User: What is the target?

Advisor: An acyl carrier protein from Sphingobium, or possibly one domain of it. The binder is a nanobody.

User: Here are the sequences.
Target: MARGGDIGMADVAALFADVFGIPAETVESATSADDVGTWDSMGHLVLIQTIEERFRITLEMNEMFEIVDAGSALTVLQRHGASGHA
Starting nanobody: QVQLQESGGGLVQPGGSLRLSCAASGFIRDIILMGWFRQAPGKEREFVAASYRIGGRTNYADSVKGRFTISTDNAKNTVYLQMNSLNSGDTAVYYCAALIMTPRPGGRRSLENYWGQGTQVTVSS
Where is the site?

Advisor: It spans helices and loops, around target residues S32–D34, W39–L45 and M61–V68. Numbering is sequential along each chain, not an antibody scheme. All structures and binding effects here are computed, not measured. Each mutant is compared with its parent, the best design so far, and mutations are always in the binder.

User: In CDR2, Y52 hydrogen-bonds to target H44 and lies against H44 and L45; in CDR3, S110 has no steady contact. Would you expect Y52->W with S110->N to loosen the hold?

Advisor: No, the predicted hold tightens, and this becomes the parent. W52 gives up the hydrogen bond but also reaches target I48 and M64, while N110 makes no lasting contact. The larger ring probably covers this hydrophobic patch better, though neither mutation is tested alone.

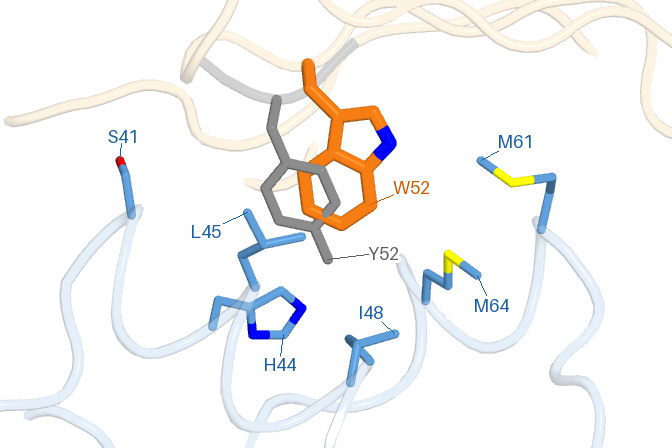
Y52->W near target H44, L45, I48 and M64, with the old side chain gray, the new one orange and target residues blue. Here and below, any dashes link polar atoms that lie close in one sampled model; some don't hold up in repeat predictions, and the text doesn't count them.

User: CDR3's L111 rests on target W39 and V68, and N113 on F65. Say we introduce L111->F and N113->D. Gain, loss or no real change?

Advisor: A large predicted loss, with no reliable binding pose. Extra bulk or a charge beside hydrophobic residues could be responsible.

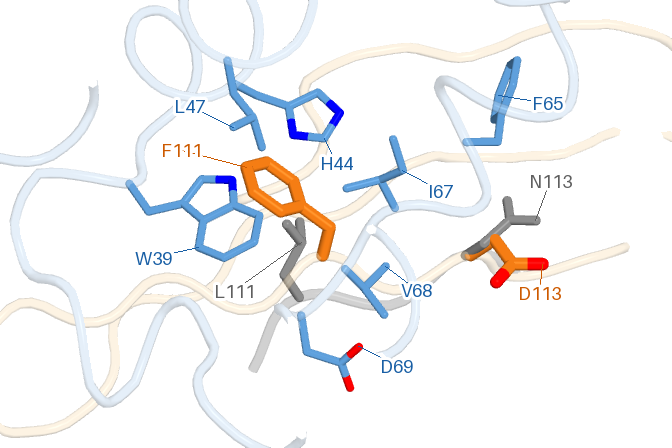
L111->F and N113->D, laid onto the parent's pose, near target W39, F65 and V68.

User: In CDR3, L99 touches target H44 and F65, while R109 hydrogen-bonds to the backbone of A33, V36 and W39, and through its own backbone to D34. Does the L99->F, R109->S mutant hold more tightly?

Advisor: Seemingly not; its modelled grip loosens sharply, and its placement is uncertain. Serine is probably too short for arginine's bonds, and phenylalanine may crowd its neighbors.

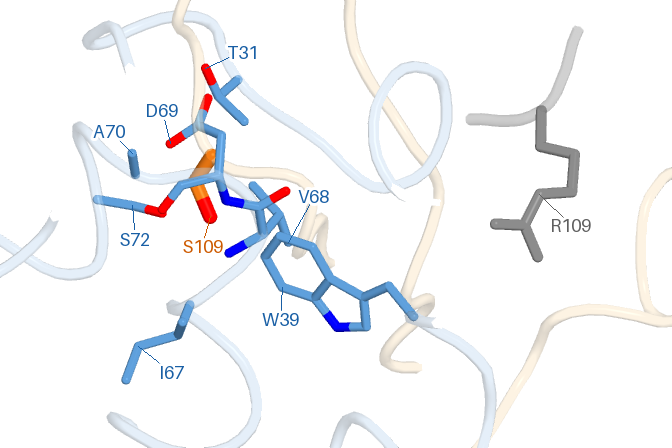
R109->S, laid onto the parent's pose, near target T31, W39 and V68.

User: CDR1's I31 only grazes target S41. Is I31->V with L99->F a stronger binder than the parent?

Advisor: No, it is predicted to be far weaker, again without a dependable pose. Since I31 is peripheral, suspicion falls on the recurring L99->F.

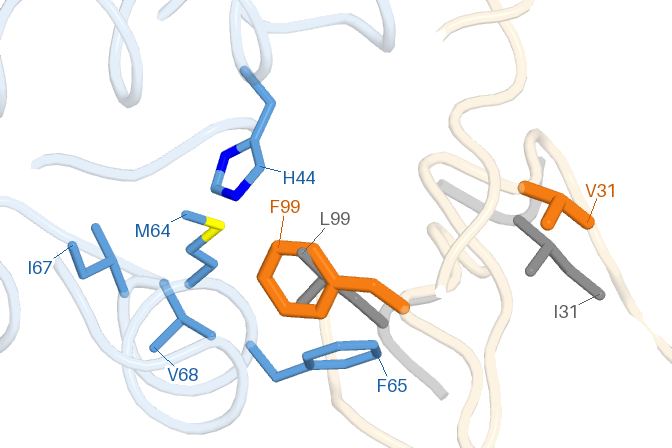
L99->F and I31->V, with target H44, M64 and F65.

User: CDR1's G35 brushes target F65, and CDR3's R108 leans on D34. Is binding impaired by G35->H with R108->Y?

Advisor: Yes, severely in the prediction, which finds no convincing pose. Histidine may not fit where glycine sat, and tyrosine removes a positive charge near an aspartate.

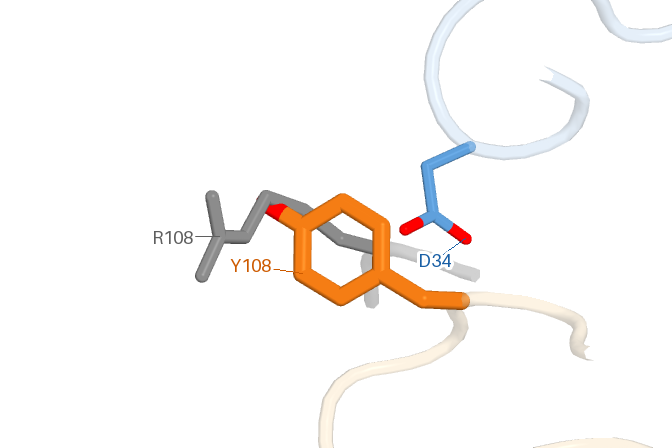
R108->Y beside target D34.

User: CDR2's N59 touches target M61, and L99 touches H44 and F65. Classify the effect of N59->D with L99->N on binding.

Advisor: Decreased, by prediction. D59 still meets target M61. N99 stays against F65 and hydrogen-bonds to its backbone, but loses H44. That bond may not repay the loss of leucine's hydrophobic packing.

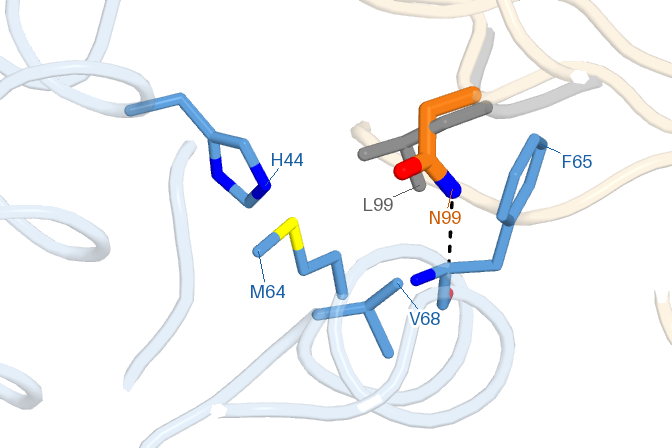
L99->N near target H44 and F65.

User: W52 covers target H44, L45, I48 and M64, and R109 binds the backbone around A33–W39. Would you expect W52->F with R109->S to loosen the hold?

Advisor: Yes, the computed hold loosens. F52 keeps only target L45 and M64, and S109 only a backbone bond with D34. Both side chains probably reach too little of the surface.

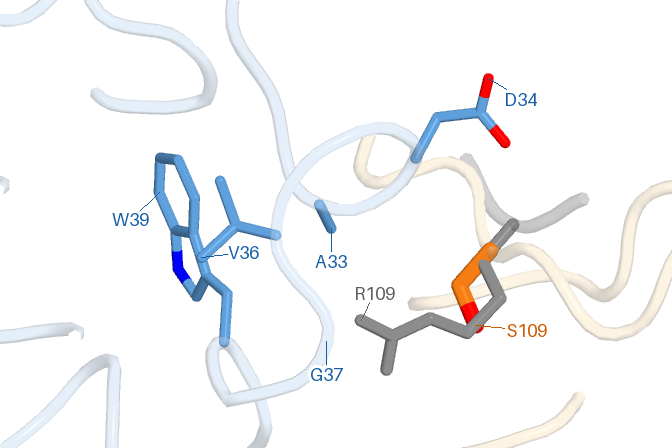
R109->S near target A33, D34, V36 and W39.

User: CDR3's A98 skims target F65, and R108 leans on D34. Say we make A98->G and R108->N. Gain, loss or no real change?

Advisor: No real predicted change, so the parent stays. G98 still skims target F65 and N108 still meets D34, suggesting that this parent doesn't need the charge at 108.

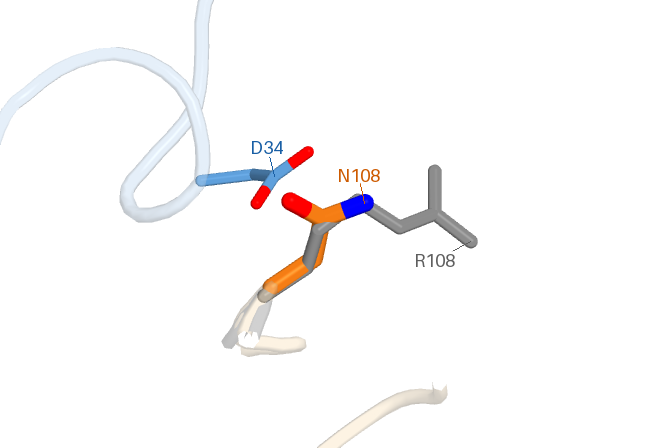
R108->N beside target D34.

User: A98 hardly contacts target F65, and CDR3's M101 touches A33. Does the A98->M, M101->F mutant hold more tightly?

Advisor: Seemingly yes; predicted binding improves, making this the parent. M98 remains marginal, but F101 spreads across target A33, W39, D40 and S41, and binder R104 gains a salt bridge to D34. The ring's broad contact is the likelier contributor, though it isn't isolated.

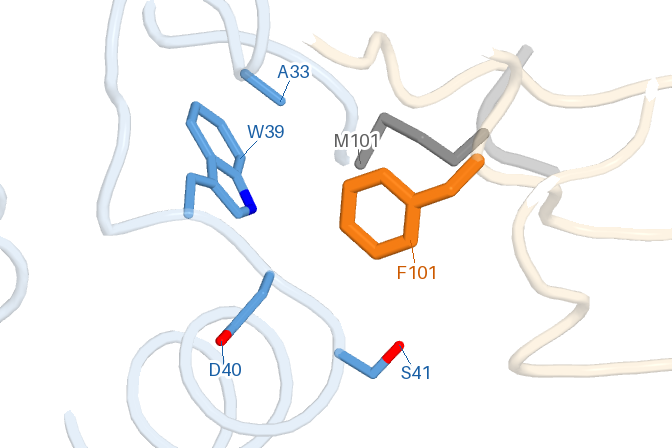
M101->F against target A33, W39, D40 and S41.

User: R108 now salt-bridges to target D34, and R109 hydrogen-bonds to the backbone of D34, G37 and W39. Is R108->Y with R109->Y a stronger binder than the parent?

Advisor: No, far weaker as modelled. Y108 shifts to target V36 and G37, and Y109 keeps just the backbone bond with D34. Stiff rings seem poor replacements for flexible hydrogen-bond donors along this loop.

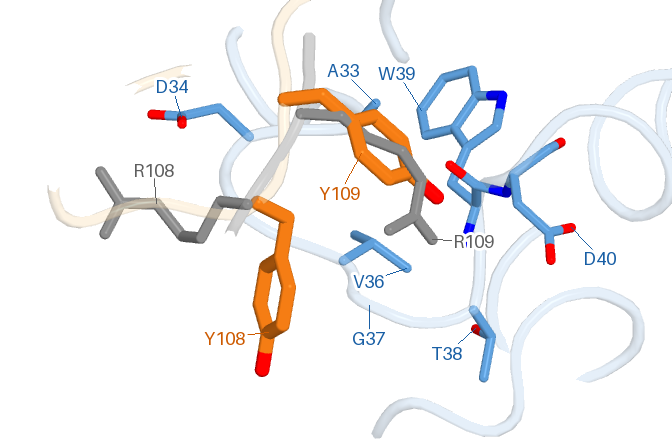
R108->Y and R109->Y near target D34, G37 and W39.

User: F101 lies across target A33, W39, D40 and S41, while CDR3's E112 just brushes V68. Is binding impaired by F101->T with E112->I?

Advisor: Yes, predicted binding is badly impaired. T101 has no steady contact, I112 remains marginal, and binder R104, R108 and R109 lose contacts with target D34. The ring may help seat the whole of CDR3.

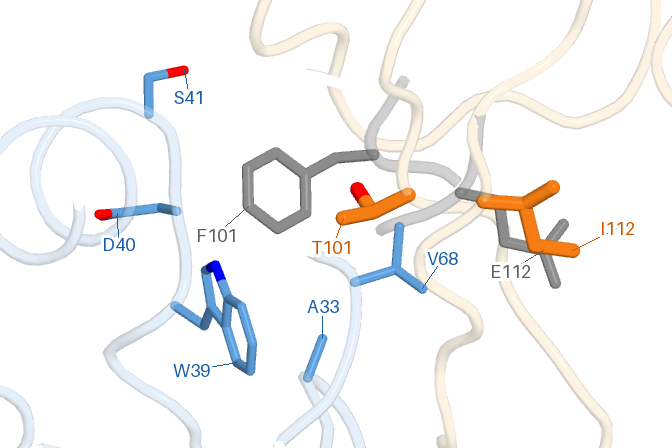
F101->T and E112->I near target W39, D40, S41 and V68.

User: N110 now hydrogen-bonds to target S32 and touches D34, and F101 covers A33 and W39–S41. Classify the effect of F101->N with N110->W.

Advisor: Greatly decreased, by prediction. W110 touches target A33 and hydrogen-bonds to D34, but N101 only grazes A33 and W39. Losing the ring is again a plausible cause.

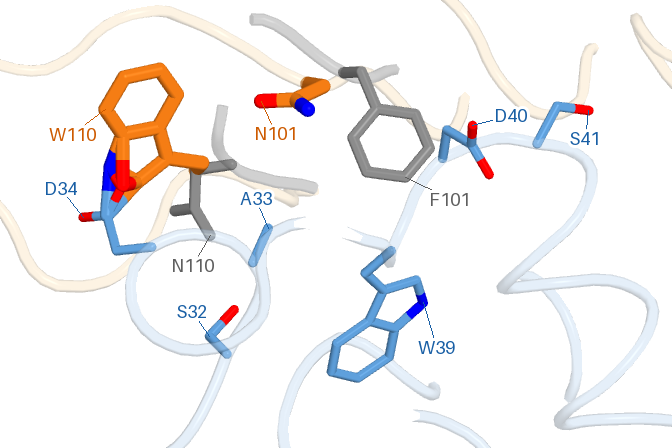
F101->N and N110->W near target S32, A33, D34 and W39.

User: L99 rests on target F65, and E112 skims V68. Would you expect L99->N with E112->L to loosen the hold?

Advisor: Yes, the predicted hold loosens greatly. N99 again hydrogen-bonds to target F65's backbone, and L112 hardly engages. The contacts don't explain so large a drop, though burying a polar amide may be costly.

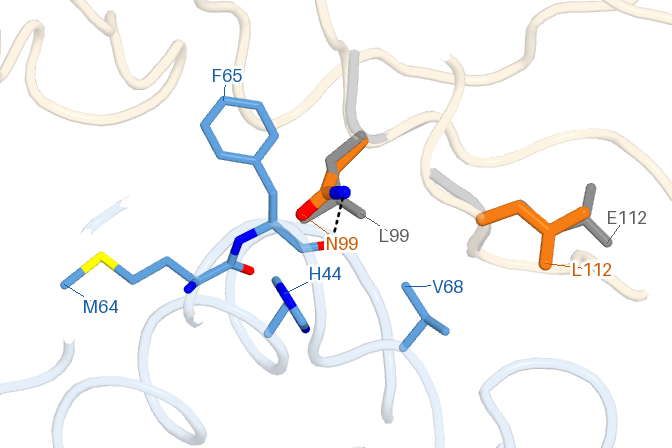
L99->N and E112->L near target F65 and V68.

User: CDR2's I54 lies on target S41, M42 and L45, and R109's side chain reaches G37, W39 and D40. Say we make I54->E and R109->G. Gain, loss or no real change?

Advisor: A large computed loss. E54 loses target L45, G109 bonds only with D34, and binder F101 loses W39, D40 and S41. Glutamate probably suits the hydrophobic patch poorly, and glycine may leave CDR3 too loose.

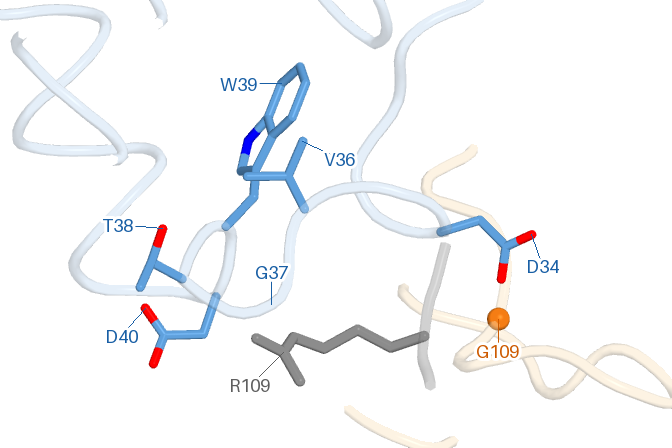
R109->G near target D34, G37, W39 and D40.

User: CDR1's I32 touches target S41 and H44, and R109 binds the backbone of D34, G37 and W39. Does the I32->H, R109->Q mutant hold more tightly?

Advisor: Seemingly yes; it is predicted to bind better and becomes the parent. H32 hydrogen-bonds to target S41's side chain and backbone, touches H44 and reaches L45. Q109 keeps the bonds to D34 and W39. Histidine seems to combine packing with polar contact, while glutamine may preserve enough of arginine's reach; their contributions can't be separated.

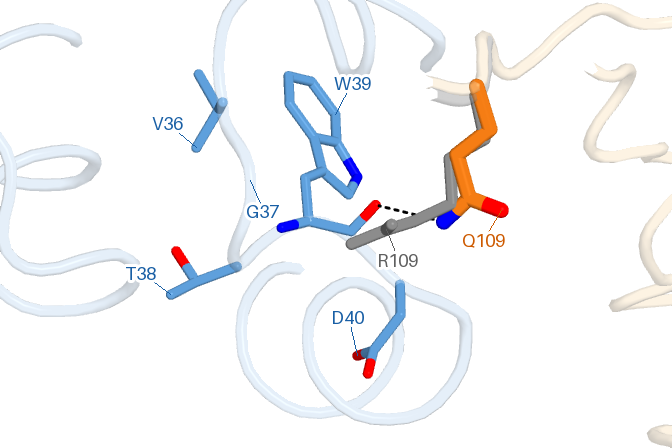
R109->Q near target G37, W39 and D40.

User: L99 rests on target F65, and F101 on W39, D40 and S41. Is L99->F with F101->L a stronger binder than the parent?

Advisor: No, it is expected to be far weaker. F99 adds target H44 and V68, but L101 barely reaches A33, W39 and D40. More contacts at 99 don't rescue it, and hydrophobicity alone seems insufficient at 101.

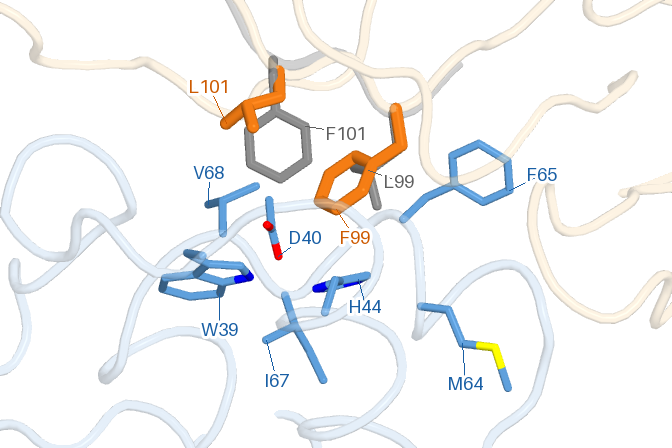
L99->F and F101->L near target W39, D40, H44, F65 and V68.

User: Which design comes out best?

Advisor: The one carrying I32->H, Y52->W, A98->M, M101->F, R109->Q and S110->N. Its modelled interface is confident, and it is predicted to bind far better than the start.
Final nanobody: QVQLQESGGGLVQPGGSLRLSCAASGFIRDIHLMGWFRQAPGKEREFVAASWRIGGRTNYADSVKGRFTISTDNAKNTVYLQMNSLNSGDTAVYYCAMLIFTPRPGGRQNLENYWGQGTQVTVSS

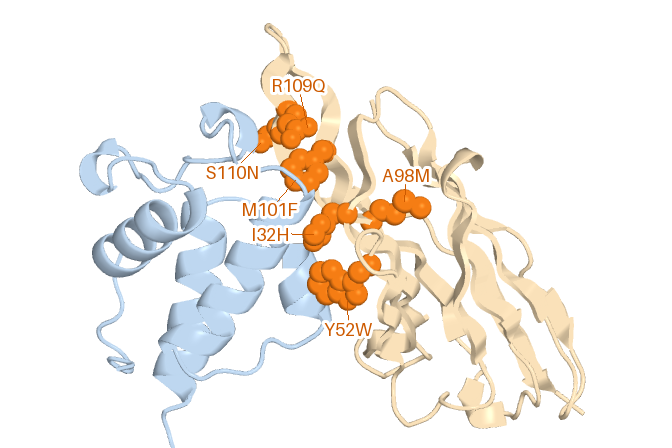
The final complex, with the target pale blue, the binder pale orange and side chains that differ from the start as orange spheres.

User: What does this target want from a binder?

Advisor: The predictions favor hydrophobic cover on its helices: binder W52 over target L45, M61 and M64, I54 beside M42 and L45, and L33, F37 and L99 around F65. They also favor phenylalanine at binder 101, against target W39–S41.

Polar partners suit the rest: binder H32 for target S41, a long donor such as glutamine or arginine at 109 for W39's backbone, and R104, R108 and N110 around D34. Binder position 98 appears tolerant.

The predictions argue against phenylalanine or asparagine at 99, smaller side chains at 101, tyrosine at 108, and glycine, serine or tyrosine at 109. Because mutations come in pairs, each of these preferences is an inference, firmest where it recurs with different partners.